The target was a glutathione-specific gamma-glutamylcyclotransferase from Alphaproteobacteria, possibly a single domain of it.

Target sequence: MASHTRRDDLWVFGYGSLMWRPDFPHLERQFGVVHGFHRAFCVYSHVHRGTRARPGLVLGLDIGGSCKGVAYRVRAADAENVVEYLIQREMVTRVYTPRWVTVRLGDRTVRAHTYTAAHNHVQYAGKLTPEQAADCIRNNNGRSGNNSEYLRNTVTHFEELGIDTAPLLHLERLVAGGNRDL

Starting nanobody (VHH) binder, numbered sequentially along the chain: QVQLVESGGGSVQAGGSLRLSCAASGSISSILRMGWFRQAPGKEREGVAALIVQIGFSYYADSVKGRFTVSLDNAKNTVYLQMNSLKPEDTALYYCAASTRLVSLKLLPENFDYWGQGTQVTVSA

All structures and outcomes below came from computational prediction, and none was tested experimentally.

Binding to the target was examined for the CDR3 mutant L102M, and the predicted result was a large loss relative to the starting design. The binder's L102 had rested against target I87, M91 and P98, a nonpolar patch joining a helix, a loop and a strand. The mutant could not be placed reliably on the target, so its contacts were unknown. Methionine is also hydrophobic, but its longer, more flexible side chain may have fitted this patch less well than branched leucine.

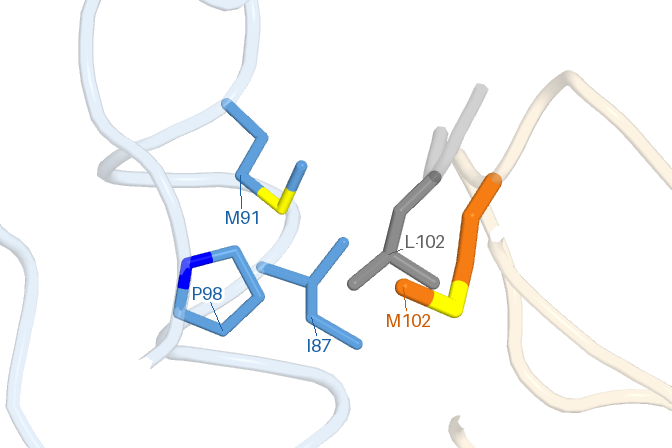
L102M near target I87, M91 and P98, with the old side chain in gray, the new one in orange and target residues in blue. These views use one predicted model apiece and draw its polar contacts as dashes; only those that persist from model to model count as bonds in the text.

Following I55V and S58G, both in CDR2, predicted binding was enhanced. The binder's I55 had lain against target strand residues R99, W100 and H113. V55 kept these contacts, added P98 and formed a backbone hydrogen bond to target W100. Binder S58 had only grazed target H4, and G58 had no persistent contact. A smaller side chain or a more flexible backbone may have let the loop settle against the strand, although the two effects were not separated. This mutant became the running best.

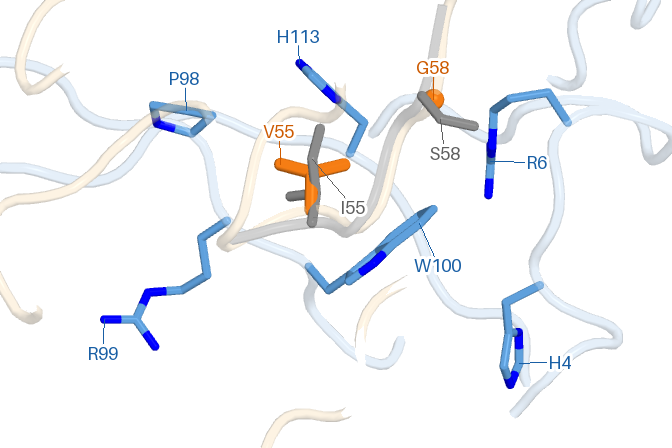
I55V and S58G with target H4, R6, P98, R99, W100 and H113.

In silico, the affinity of the mutant combining G56L in CDR2 and L102F in CDR3 declined sharply relative to the running best. The binder's G56 had just brushed target W100, while L102 occupied the target's I87, M91 and P98 patch. No dependable complex emerged. Both mutations added bulk, and either the loss of glycine's flexibility or a poorly fitting aromatic ring could have been responsible.

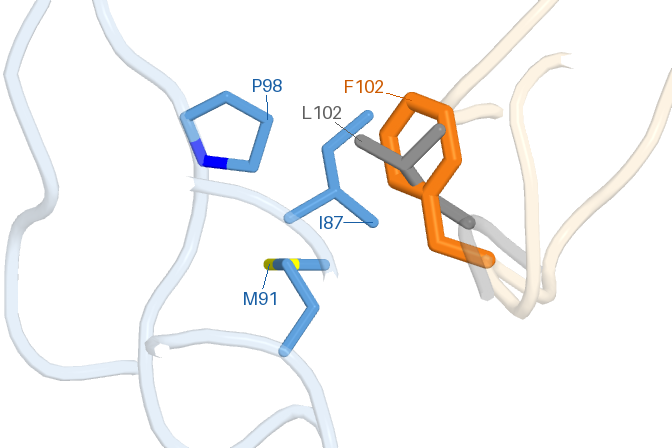
L102F with target I87, M91 and P98.

Binding was examined for the CDR3 mutant S104D, and the prediction was a large loss against the running best. In that design, the binder's S104 lay in light contact with target helix residues E84, I87 and Q88. D104 pressed against E84, and neighboring binder L105 lost its backbone hydrogen bond to the same glutamate. Repulsion between the two carboxylates probably disturbed the loop's hold on the helix.

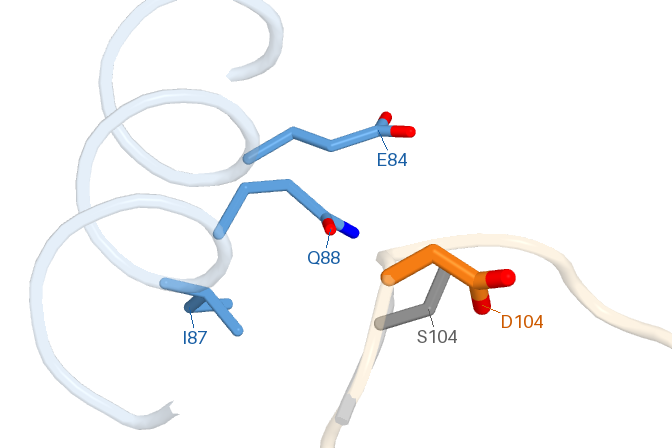
S104D with target E84, I87 and Q88.

Following F57Y in CDR2 and L105T in CDR3, predicted binding was greatly reduced. Both original residues had sat on the target helix: binder F57 against A79, E80 and V83, and binder L105 against E80, V83, E84 and I87, with a backbone hydrogen bond to E84. The mutant's binding mode was uncertain. Each mutation introduced a hydroxyl into a largely nonpolar contact, which may have been costly, but their shares of the loss were unresolved.

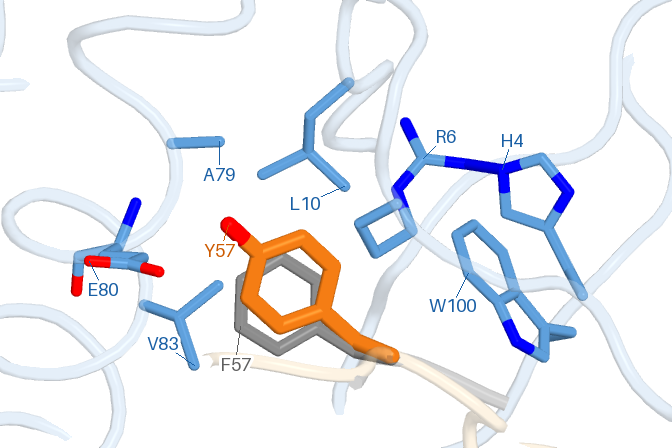
F57Y with nearby target residues, including A79, E80, V83 and W100.

In silico, the mutant carrying G58Y in CDR2 and V103S in CDR3 fell far below the running best in affinity. The binder's G58 had made no lasting contact, and V103 had formed a backbone hydrogen bond to target Q88. No reliable arrangement was found for the mutant. Serine could in principle make the same backbone bond, so the earlier contacts did not explain the loss; crowding by tyrosine or a change in loop shape was possible.

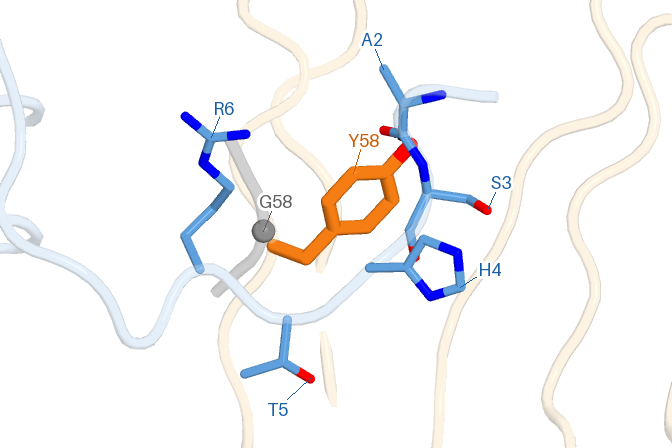
G58Y with target residues A2 to R6.

Binding was examined for V55I in CDR2 together with L105I in CDR3, and the predicted result was a gain over the running best. The restored binder I55 kept valine's contacts with target P98, R99 and W100, including the backbone hydrogen bond, but not the contact with H113. That bond therefore did not require valine. Binder I105 retained target E80, V83 and E84 and the backbone bond to E84, while giving up I87. Binder I52 also eased away from target P98. These reduced contacts did not explain the gain, and neither mutation could be credited alone. Both were carried forward in the new running best.

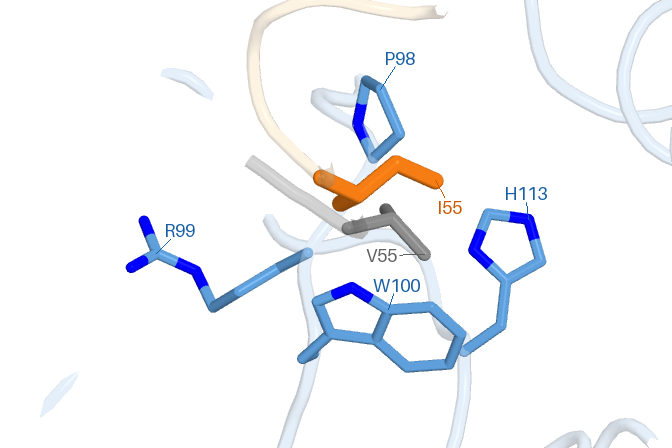
V55I with target P98, R99, W100 and H113.

Following Q54F in CDR2 and V103I in CDR3, modelled binding was much reduced. The binder's Q54 had only skimmed target P98, whereas F54 lay against T97 and P98. However, binder I103 lacked valine's backbone hydrogen bond to target Q88 and met I87 and Q88 only lightly, and binder L102 lost its contact with P98. The added aromatic contact may have come at the expense of CDR3's seating, though either mutation could have caused the shift.

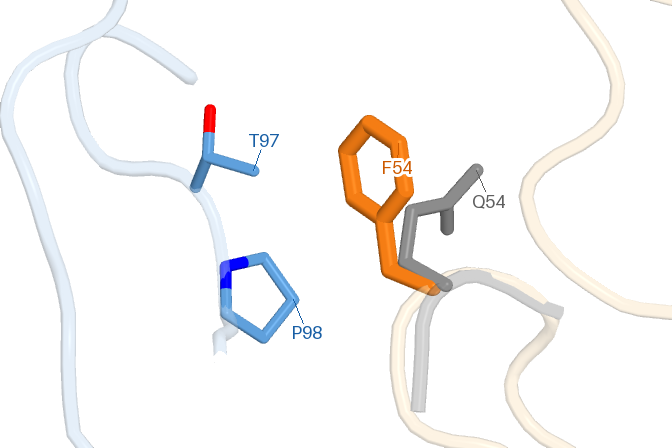
Q54F with target T97 and P98.

In silico, the affinity of the CDR2 mutant I55P declined steeply relative to the running best. The binder's I55 had covered target P98, R99 and W100 and made a backbone hydrogen bond to W100. With proline, the complex could not be modelled with confidence. Proline has no amide hydrogen and restricts the backbone, so it probably prevented the loop from lying along the target strand as isoleucine and valine had allowed.

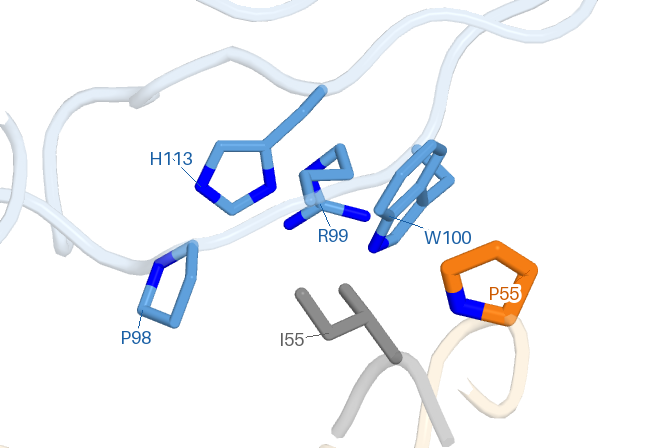
I55P with target P98, R99, W100 and H113.

Binding was examined for the CDR2 mutant G58T, and the computed result was a large loss relative to the running best. Glycine and threonine at this binder position both made only marginal contact with target E80, but in the mutant, binder L102 no longer rested on target P98. The effect thus appeared indirect: a β-branched residue may have altered CDR2 and, with it, the way the whole binder sat.

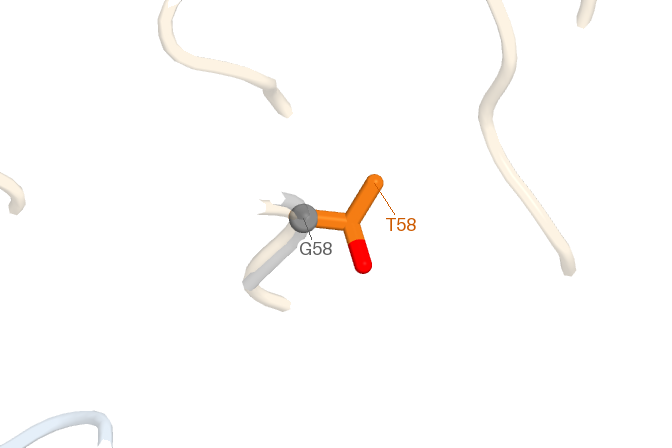
G58T, with no target residue close enough to be drawn.

Following V103L in CDR3, predicted binding was essentially unaltered. Binder L103 made the same backbone hydrogen bond to target Q88 as valine had. Because the interaction ran through the main chain, a somewhat larger aliphatic side chain apparently offered neither benefit nor penalty. The running best kept V103.

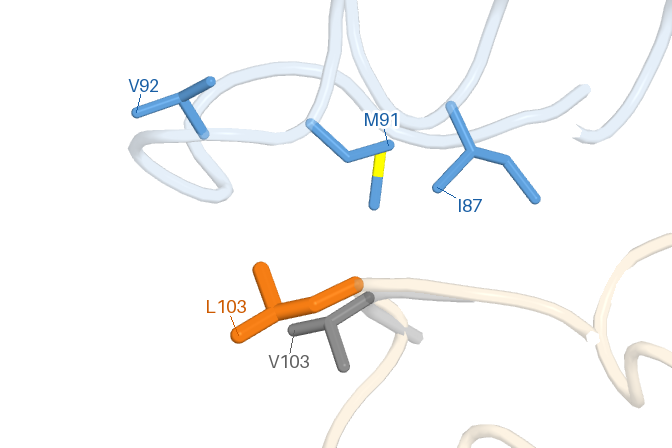
V103L with target I87, M91 and V92.

In silico, the affinity of the CDR2 double mutant I55Y and F57Y dropped far below that of the running best. The binder's I55 had engaged the target strand from P98 to W100, and F57 the helix at A79, E80 and V83. No trustworthy complex was obtained. Tyrosine may have been too bulky at the first position or too polar at the second. Both mutants containing F57Y fared badly, but each carried another mutation, so its own effect remained unknown.

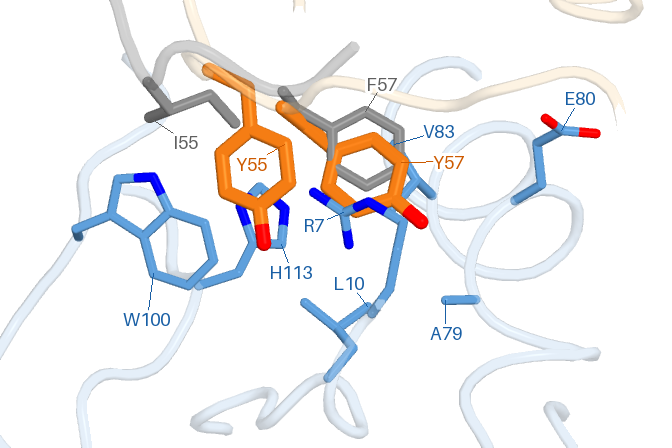
I55Y and F57Y with nearby target residues, including A79, E80, V83, W100 and H113.

Binding was examined for I52A in CDR2 combined with S104P in CDR3, and the prediction was a heavy loss against the running best. The binder's I52 had been in slight contact with target V83, I87 and P98, and S104 had hydrogen-bonded to target E84. The mutant's position on the target was unresolved. Proline removed the serine hydroxyl and constrained the loop, while alanine may have left a gap beneath CDR2; either could have contributed.

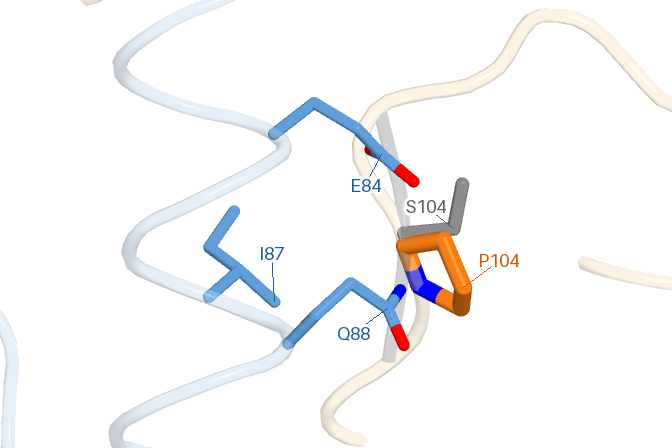
S104P, laid onto the earlier design's pose, with target E84, I87 and Q88.

Following R33Q in CDR1 and I105T in CDR3, predicted binding was reduced. Binder position 33 had no sustained target contact with either side chain. Binder T105 kept the backbone hydrogen bond to target E84 and added a further hydrogen bond to it, but lost isoleucine's close fit against E80, V83 and E84. Binder I55 regained contact with target H113. The new interactions may not have repaid the lost nonpolar surface, although an indirect effect of R33Q was not excluded.

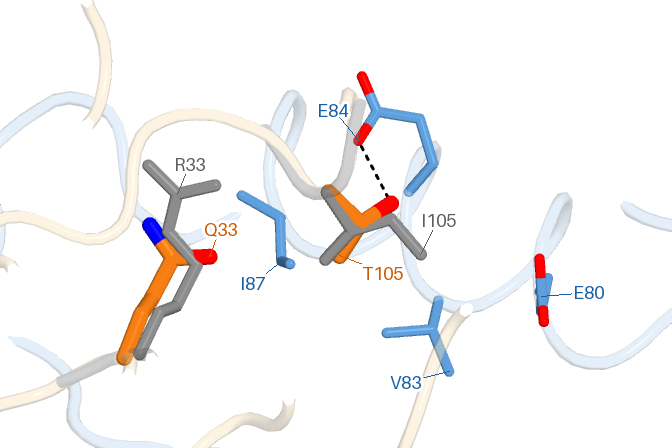
I105T and R33Q with target E80, V83, E84 and I87.

In silico, the affinity of the CDR1 mutant L32E improved over the running best. The binder's L32 had made no regular contact with the target, whereas E32 formed a salt bridge with R94 in a target loop. This charge pairing was the likely source of the gain, particularly as the starting design had placed a like charge, binder R101, near that arginine. The mutant became the running best.

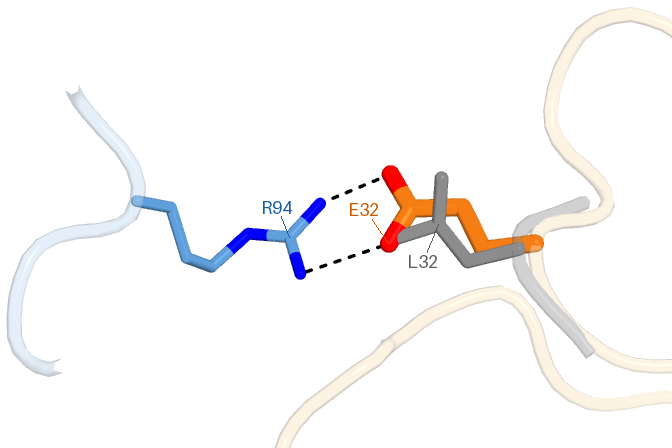
L32E with target R94.

Binding was examined for I31L in CDR1 together with V53T in CDR2, and the predicted result was approximate parity with the running best. Neither binder position held a stable contact with the target before or after mutation. Both changes roughly preserved side-chain size away from the contact surface, which probably explained their lack of effect. They were not retained.

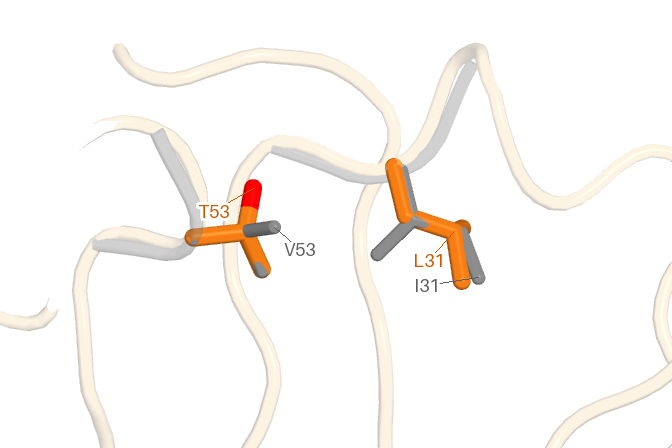
V53T and I31L, with no target residue close enough to be drawn.

Following V53T alone, predicted binding was again about unaltered. Like valine, threonine at this CDR2 position did not engage the target consistently, and its similar shape was apparently tolerated. Together with the preceding mutant, this suggested that I31L also had little effect. The running best was unchanged.

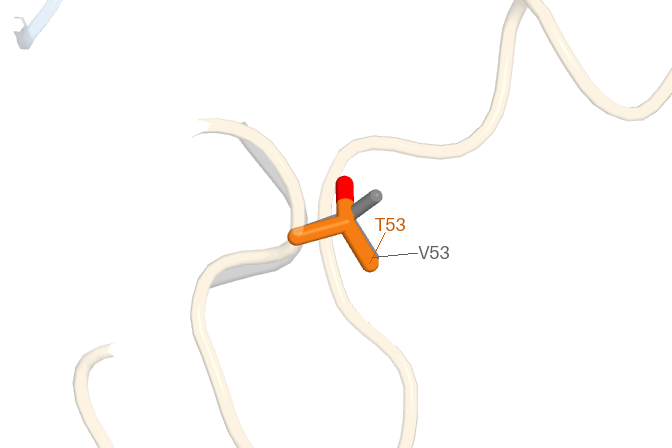
V53T, with no target residue near enough to be shown.

The best design overall was the one obtained with L32E. It differed from the start by L32E, S58G and L105I, position 55 having returned to isoleucine. It was predicted to bind far better than the starting design, and its interface was modelled with confidence.

Final sequence: QVQLVESGGGSVQAGGSLRLSCAASGSISSIERMGWFRQAPGKEREGVAALIVQIGFGYYADSVKGRFTVSLDNAKNTVYLQMNSLKPEDTALYYCAASTRLVSIKLLPENFDYWGQGTQVTVSA

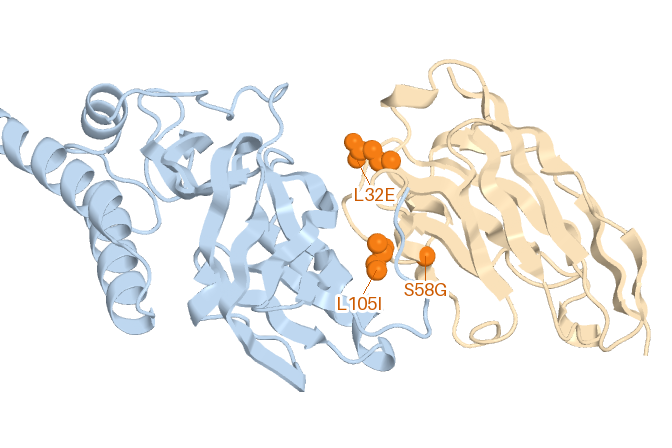
The whole final complex, with the target in pale blue, the binder in pale orange and side chains that differ from the start as orange spheres.

The predictions favored a binder that bridged the target's helix and strand with closely fitting nonpolar side chains. On the helix, this meant binder F57 against A79, E80 and V83, and isoleucine or leucine at binder position 105 against E80, V83 and E84. Isoleucine or valine at binder position 55 suited the strand from P98 to W100, and binder L102 suited the intervening patch of I87, M91 and P98.

The favored design secured these contacts with backbone hydrogen bonds from binder position 55 to target W100, from 103 (valine or leucine) to Q88, and from 105 to E84. Small, neutral binder S104 also bonded to target E84, and binder Q54 to target T97 and the backbone of P98. Complementary charges paired binder E32 with target R94 and binder framework K65 with target E80, which binder Y59 and the backbone of Y60 also engaged. Glycine was preferred at binder position 58.

The predictions argued against an acid at binder position 104, beside target E84, and against methionine at 102, proline at 55 and threonine at 58. Less certainly, because they appeared only in double mutants, they also disfavored aromatic residues at binder positions 54, 55, 58 and 102, tyrosine at 57, leucine at 56, alanine at 52, serine or isoleucine at 103, proline at 104 and threonine at 105.